On the endoribonuclease YbeY from an Alphaproteobacteria bacterium, our nanobody covers a surface made of helix residues, neighbouring strands and a loop.

The target: MHIDITIEEGAWHAELPDIESLTQKILEKARQHPDISANLNGHANSEVSITLSGDEFVRNLNREYRGKNKPTNVLSFPLTEDGDFSTDIGLLSLGDIIMAYETVKQESQEQKKNFRDHYAHLLIHGFLHLLHYDHEENDEAENMERLEAEILGTLKISNPYEKTDETEAIM

The starting nanobody: QVQLVESGGGLVQVGGSLRLSCVVSGSIPRLGAMGWYRQAPGKRREMVADIFSDGITYYAGSVKGRFTISRDNAKKTSYLQMNNVKPEDTGVYYCRLLTGSAYWGQGTQVTVSS

Predicted complex (target, then binder):
């Protein structure tokens, strides 16, 4: 898989000096998942563009495309229609994933998650959206969450959707 | 079939000016945010400027005050006016269109010579 990475916000690289190689590893693990590989029809030559940006840029995009004048953690812009993968010259462009550093950082702190692990989760989440996975309905959400957890497991990252018994017992 | 074609690249002297154009061809339901990105040899690709459909602009700090992005929606074109160019502005310049999908041009070379 070919991965183009654009870093617009330097804090990404300052926080994760290996972010380019990390991003490549995460998306290669995601692509190797049996369900993902089947979804791509075994298409070996795919391309993804990753833009690592900040709240201001993402807020403008979110306002323009979703009518919400606030930042969000990740936006996905798929290039393909669901189930319609063409092999023009043998390269399949899946689209763009755009992420906001400040929102991702704040979420990792509020949720008491390792920033690196939270990044990996959100990147996988955005990648699944490029492949037209969705979480609008309960069964779609459960399937998408299962895929995310399975891919994260191959990276030795805990399931982000799992409740802890200790936390529930206190509350 | 949507295509983005950059033009206007070439050689320019330090301190000079150059204007890049990106023309969108094909049928699209909506002309969204348009942007310019660049990649120098051995460097990662970086954002240069974006212009949203409401005219709000966003610039990389390295080009603020020197570069101006604009758009002509009737011609489905974005422009990057590059003034007071520096050697570090050398690279391949790509345009991008976001319309609910992401489209990229093939790039145009800009070379700043002393």
């Amino acid at each position: 898989m070919h991965i183009d990475i654009t870093i617009e916000e330097g804090a990404w690289h300052a926080e994760l000096p290996d972010i380019e190689s990390l991003t490549q590893k995460i998306l290669e693990k995601a692509r190797q998942h049996p369900d993902i590989s089947a979804n791509l029809n075994g298409h070996a030559n795919s391309e993804v563009s990753i833009t690592l940006s900040g709240d201001e840029f993402v807020r403008n995009l979110n306002r323009e495309y979703r009518g919400k004048n606030k930042p969000t953690n990740v936006l996905s812009f798929p290039l393909t229609e669901d189930g319609d993968f063409s092999t023009d010259i043998g390269l399949l462009s899946l689209g763009d994933i755009i992420m906001a550093y400040e929102t991702v950082k704040q979420e990792s702190q509020e949720q008491k998650k390792n920033f690196r692990d939270h990044y990996a989760h959100l990147l996988i989440h955005g990648f699944l959206h490029l492949l037209h996975y969705d979480h609008e309905e309960n069964d779609e959400a459960e399937n998408m969450e299962r895929l995310e957890a399975e891919i994260l497991g191959t990276l030795k990252i805990s399931n982000p959707y799992e409740k802890t018994d200790e936390t529930e017992a206190i509350m | 079939q949507v295509q983005l074609v950059e033009s206007g690249g070439g050689l320019v002297q330090v301190g000079g000016s150059l204007r890049l154009s990106c023309v969108v061809s094909g049928s699209i339901p909506r002309l969204g945010a348009m942007g310019w990105y660049r990649q120098a040899p051995g460097k990662r690709r970086e954002m240069v400027a974006d212009i949203f459909s409401d005219g709000i602009t966003y610039y990389a700090g390295s080009v603020k005050g020197r570069f101006t992005i604009s758009r002509d929606n009737a011609k489905k074109t974005s422009y990057l006016q590059m003034n007071n160019v520096k050697p570090e502005d050398t690279g391949v310049y790509y345009c991008r269109l976001l319309t609910g999908s992401a489209y990229w041009g093939q790039g145009t070379q800009v070379t700043v010579s002393s």

All structures and binding outcomes here are computed, not measured. Numbering runs sequentially along each chain, without an antibody scheme. Each trial mutates the working design, the best nanobody so far.

## Trial 1: Thr99Phe

Thr99, in the binder's CDR3 loop, only grazes target Tyr65. True or false: relative to the working design, Thr99Phe would favor binding?

Result: False; it is predicted to disfavor binding strongly. No reliable pose emerges, perhaps because the ring lacks room.

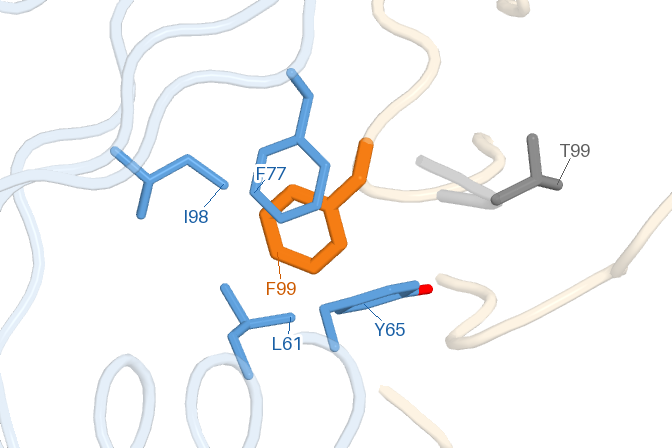
Thr99Phe is overlaid on the earlier pose, with the old side chain gray, the new orange, and target Leu61, Tyr65, Phe77 and Ile98 blue. Here and below, any dashes link polar atoms that lie close in one sampled model; only those that persist from model to model count as bonds in the text.

## Trial 2: Arg30Lys

Arg30 in CDR1 hydrogen-bonds to target Glu64's backbone and rests against Tyr65. Is Arg30Lys better, worse, or the same?

Result: About the same, as modelled, so arginine stays. Lysine merely brushes target Glu64, suggesting that arginine's contacts add little.

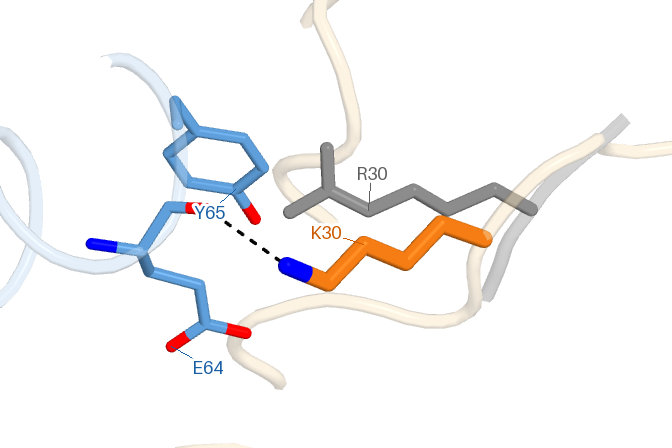
Arg30Lys appears beside target Glu64 and Tyr65.

## Trial 3: Tyr58Ile and Leu98Thr

Tyr58 in CDR2 lies against target Glu56 and Phe57. Leu98 in CDR3 meets target Leu61, Tyr65 and Phe77, its backbone hydrogen-bonding to Tyr65. Would Tyr58Ile with Leu98Thr hurt binding?

Result: Yes, it is predicted to hurt badly. The pose is uncertain, and this trial alone cannot apportion the loss.

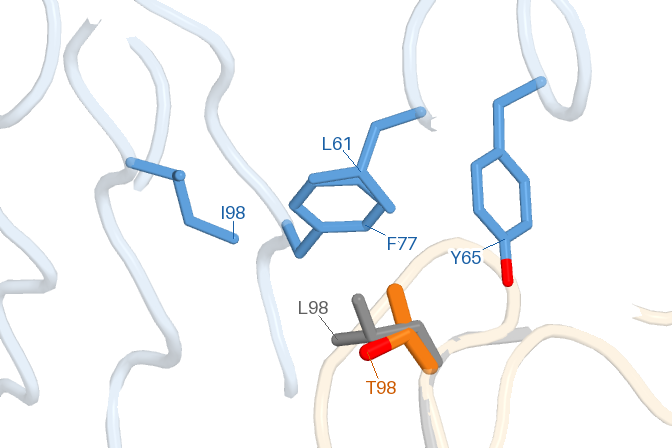
Leu98Thr is overlaid on the earlier pose near target Leu61, Tyr65 and Phe77.

## Trial 4: Phe52Ile and Asp54Trp

In CDR2, Phe52 contacts target Phe57, Asn60, Leu61 and Glu64, while Asp54 forms a salt bridge with target Arg63. True or false: Phe52Ile with Asp54Trp strengthens binding?

Result: False; predicted binding gets much weaker, with no dependable pose. Losing the ring, the charge pair or both could be responsible.

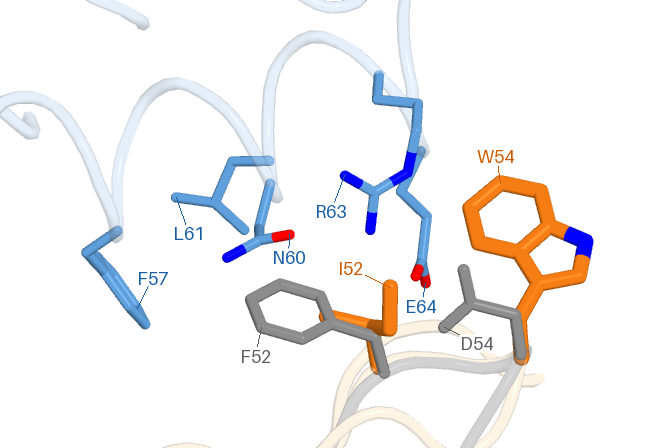
Phe52Ile and Asp54Trp are overlaid on the earlier pose near target Phe57, Leu61 and Arg63.

## Trial 5: Tyr58Ile

Return to binder Tyr58, against target Glu56 and Phe57. Should we worry about Tyr58Ile alone?

Result: No, predicted binding hardly changes, and tyrosine stays. Isoleucine keeps both contacts, and binder Thr99 gains a backbone hydrogen bond to target Tyr65. This implicates Leu98Thr in trial 3: threonine is probably too short and polar for that hydrophobic patch.

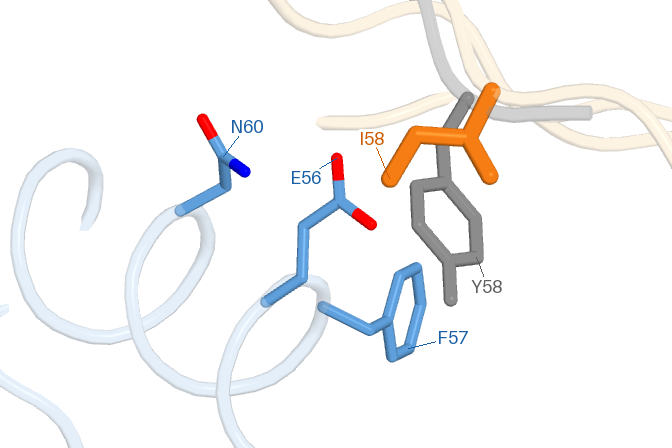
Tyr58Ile appears with target Glu56, Phe57 and Asn60.

## Trial 6: Thr99Arg

Binder Thr99 still just reaches target Tyr65. Weaker or stronger: the binder with Thr99Arg?

Result: Far weaker in the prediction, without a trustworthy pose. Arginine and phenylalanine share bulk, so size seems the likely problem.

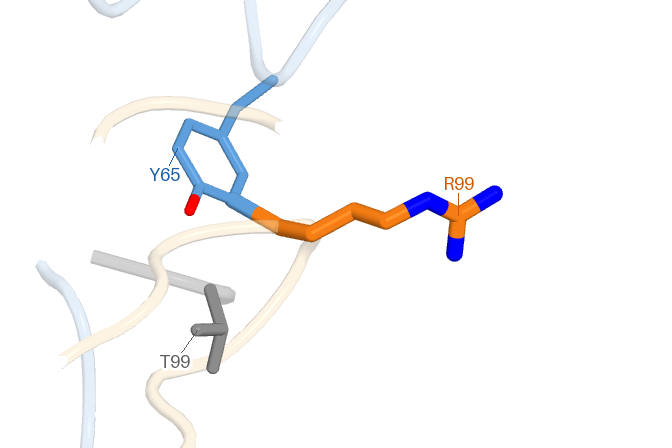
Thr99Arg appears beside target Tyr65.

## Trial 7: Ala33Val and Ser101Phe

The backbone of CDR1's Ala33 hydrogen-bonds to target Glu64 and Tyr65, and CDR3's Ser101 to target Pro78's backbone. True or false: Ala33Val with Ser101Phe would favor binding?

Result: True, as computed; both join the working design. Valine packs against target Glu64 and Tyr65, keeping the bond to Tyr65, while phenylalanine covers target Pro78, Leu79 and Thr80. Binder Ala102 gains a backbone hydrogen bond with target Pro78, though binder Ser53, Leu98 and Tyr103 give up contacts. Added nonpolar packing probably helps, but neither mutation can be credited separately.

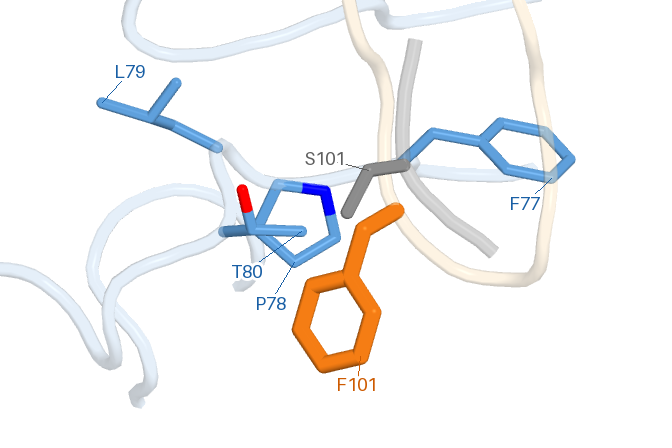
Ser101Phe appears with target Phe77 through Thr80.

## Trial 8: Phe101Met and Ala102Phe

Binder Phe101 covers target Pro78 through Thr80. Its neighbour Ala102 sits against target Phe77 and Asp96, bonding backbone to backbone with Pro78. Is Phe101Met with Ala102Phe better, worse, or the same?

Result: Much worse, by prediction, and the binder cannot be placed reliably. A ring at 102 may crowd the target loop, or methionine may cover it poorly.

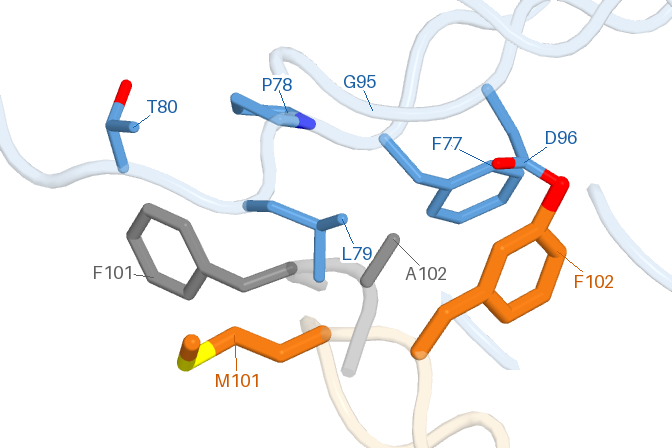
Phe101Met and Ala102Phe appear with target Phe77 through Thr80 and Asp96.

## Trial 9: Phe52Ser and Tyr103Ile

Binder Phe52 rests on the target helix between Phe57 and Glu64; CDR3's Tyr103 now has no persistent contact. Would Phe52Ser with Tyr103Ile hurt binding?

Result: Yes, severe harm is predicted, with no settled pose. Lost helix packing is a plausible cause, but Tyr103Ile may contribute.

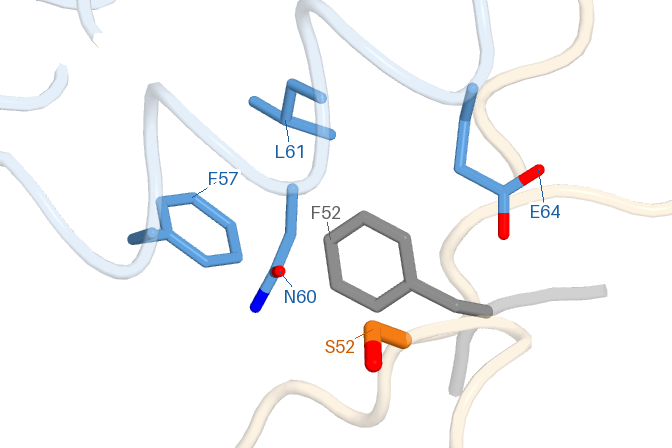
Phe52Ser appears with target Phe57, Asn60, Leu61 and Glu64.

## Trial 10: Leu31Val and Tyr103Leu

Leu31 in CDR1 skims target Glu64, and binder Tyr103 lacks a steady partner. True or false: Leu31Val with Tyr103Leu strengthens binding?

Result: False; modelled binding gets weaker. Neither replacement touches the target consistently, and the contacts do not explain the loss.

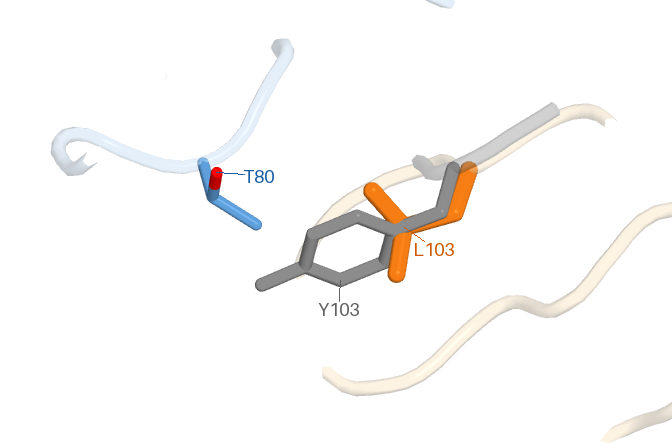
Tyr103Leu appears with target Thr80.

## Trial 11: Leu98Phe

Binder Leu98 nestles against target Tyr65 and Phe77, its backbone bonded to Tyr65. Should we worry about Leu98Phe?

Result: Yes, binding is predicted to worsen greatly. The ring keeps those contacts and adds target Leu61, Asp96 and Ile98. However, binder Val33 and Phe52 stop packing against target Glu64, and binder Arg45 loses its bond to target Thr6. The extra bulk may shift the whole interface.

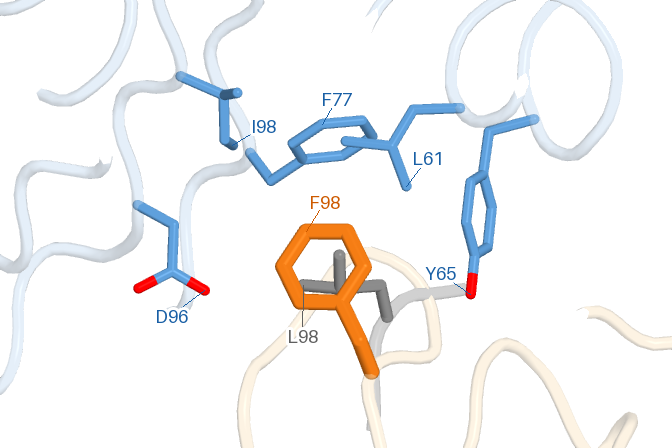
Leu98Phe appears among target Leu61, Tyr65, Phe77, Asp96 and Ile98.

## Trial 12: Tyr58Phe

Binder Tyr58 now leans on target Phe57 and hydrogen-bonds to Asn60. Weaker or stronger: the binder with Tyr58Phe?

Result: Stronger, as predicted, and we keep it. Phenylalanine packs against target Glu56, Phe57 and Asn60, while binder Arg45 gains a hydrogen bond to target Ser49. Since isoleucine earlier only matches tyrosine, a ring without the hydroxyl may fit this helix best.

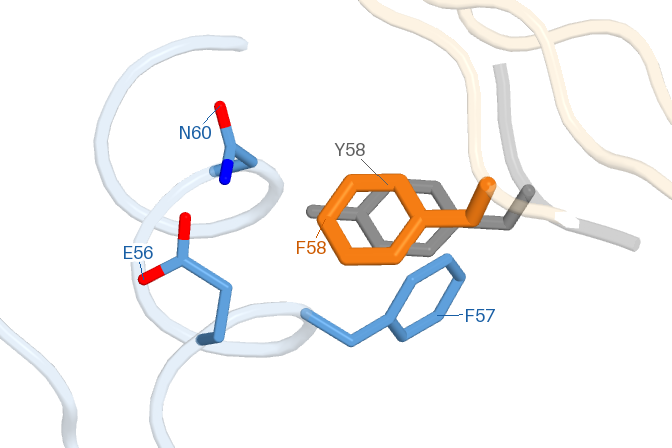
Tyr58Phe appears with target Glu56, Phe57 and Asn60.

## Trial 13: Phe101Ile

Binder Phe101 now spans target Pro78, Thr80 and Glu81. True or false: relative to the working design, Phe101Ile would favor binding?

Result: False; a large loss is predicted. Isoleucine meets target Leu79 and Thr80, and binder Ala102 loses its packing against target Phe77. A broad, flat ring seems to matter beyond hydrophobicity alone.

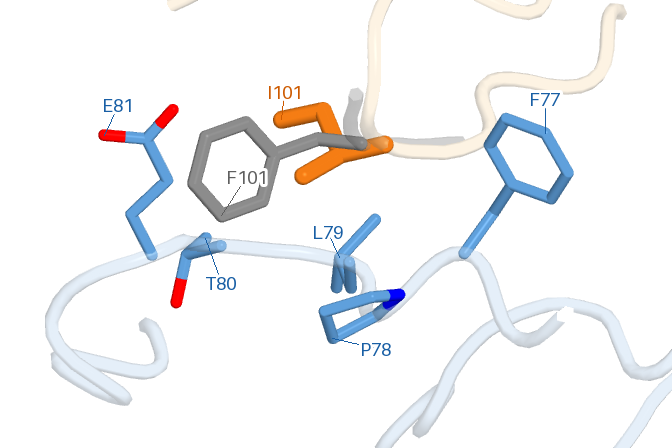
Phe101Ile appears with target Phe77 through Glu81.

## Trial 14: Gly100Pro

Gly100 in CDR3 lightly touches target Tyr65, Phe77 and Pro78. Is Gly100Pro better, worse, or the same?

Result: Better in the prediction, so proline is carried forward. Its contacts remain faint, and binder Arg45 loses hydrogen bonds to target Thr6 and Ser49. Contacts cannot explain the gain; proline may stiffen CDR3 in its bound shape.

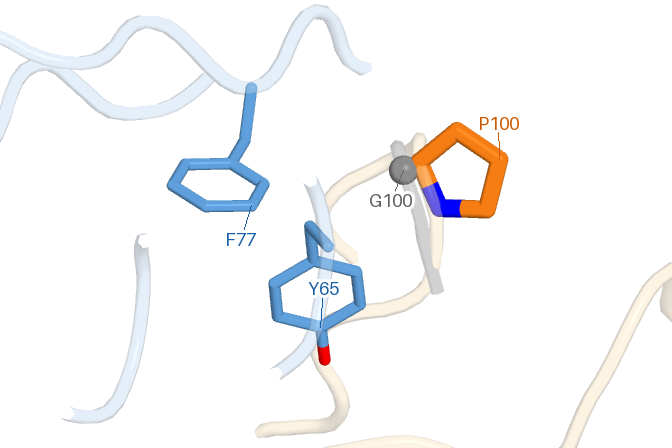
Gly100Pro appears near target Tyr65 and Phe77.

## Trial 15: Tyr103His

Binder Tyr103 now rests on target Leu79. Would Tyr103His hurt binding?

Result: No, little effect is expected, and tyrosine stays. Histidine only grazes target Leu79, while binder Arg45 regains its backbone bond to target Thr6. Close packing here seems dispensable.

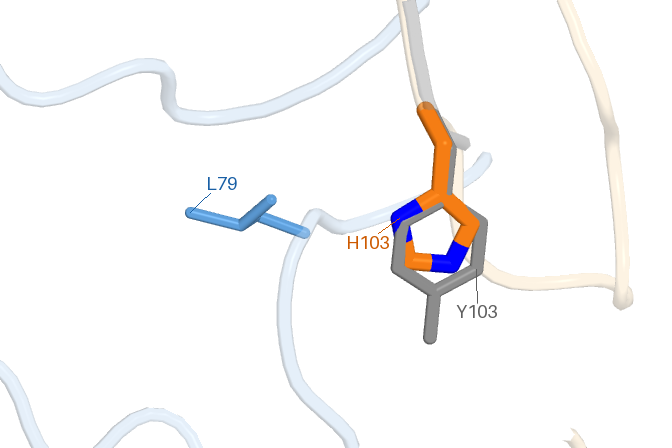
Tyr103His appears beside target Leu79.

## Trial 16: Arg30Pro and Phe58Ser

Binder Arg30 holds target Glu64 by salt bridge and hydrogen bond, and touches Tyr65. Binder Phe58 covers target Glu56, Phe57 and Asn60. True or false: Arg30Pro with Phe58Ser strengthens binding?

Result: False; computed binding gets far weaker. Neither replacement keeps a steady contact, and binder Tyr103 loses its packing against target Leu79. Lost helix contacts, a distorted CDR1 or both may be responsible.

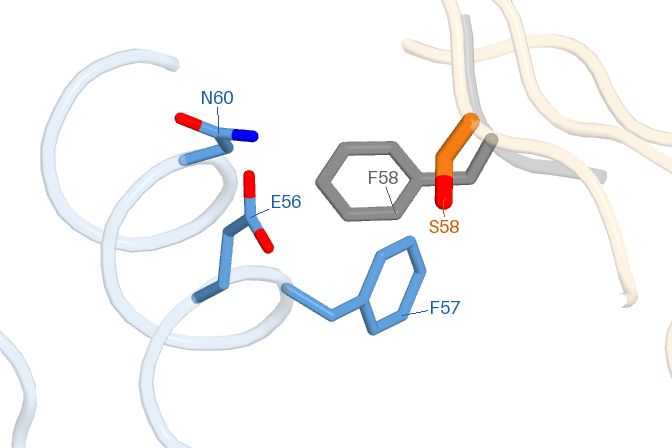
Phe58Ser appears with target Glu56, Phe57 and Asn60.

## Trial 17: Pro100Ala

Binder Pro100 brushes target Tyr65, Phe77 and Pro78. Should we worry about Pro100Ala?

Result: Yes, binding is predicted to worsen, so proline stays. Alanine still skims target Phe77 and Pro78. With glycine and alanine both trailing proline, backbone restraint is the likely benefit.

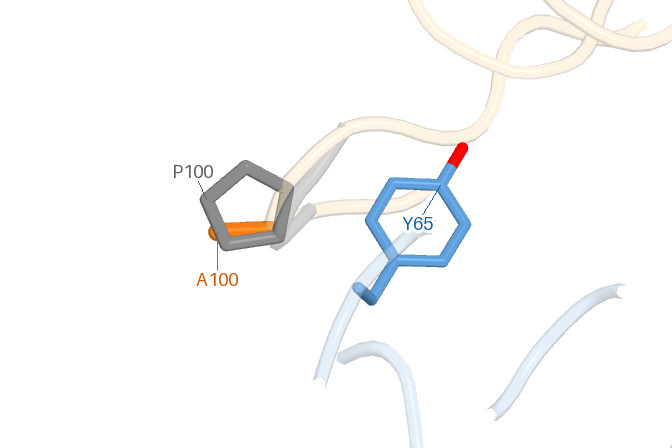
Pro100Ala appears near target Tyr65.

## What does this target want?

The best design carries Ala33Val, Tyr58Phe, Gly100Pro and Ser101Phe. It is predicted to bind far better than the start, with a confidently modelled interface.

Its sequence: QVQLVESGGGLVQVGGSLRLSCVVSGSIPRLGVMGWYRQAPGKRREMVADIFSDGITFYAGSVKGRFTISRDNAKKTSYLQMNNVKPEDTGVYYCRLLTPFAYWGQGTQVTVSS

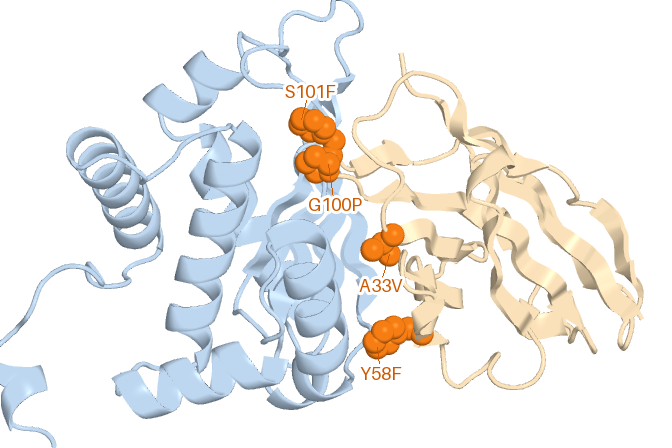
The final complex shows the target pale blue, the binder pale orange, and side chains changed from the start as orange spheres.

The predictions favor phenylalanine at binder position 58, against the target helix, and at 101, across the target loop. They favor a medium-sized hydrophobic leucine at 98 beside target Tyr65 and Phe77, a compact threonine at 99, and a rigid proline at 100.

Binder Val33, Phe52, Asp54 and Ala102 also look worth keeping, though their evidence comes only from paired mutations. Binder Arg44, Arg45 and Arg96 form modelled salt bridges with target Glu20, Asp4 and Asp96 respectively, but remain untested.

The predictions disfavor bulk at 99, a ring or probably a small polar residue at 98, isoleucine in place of the ring at 101, and a more flexible residue at 100.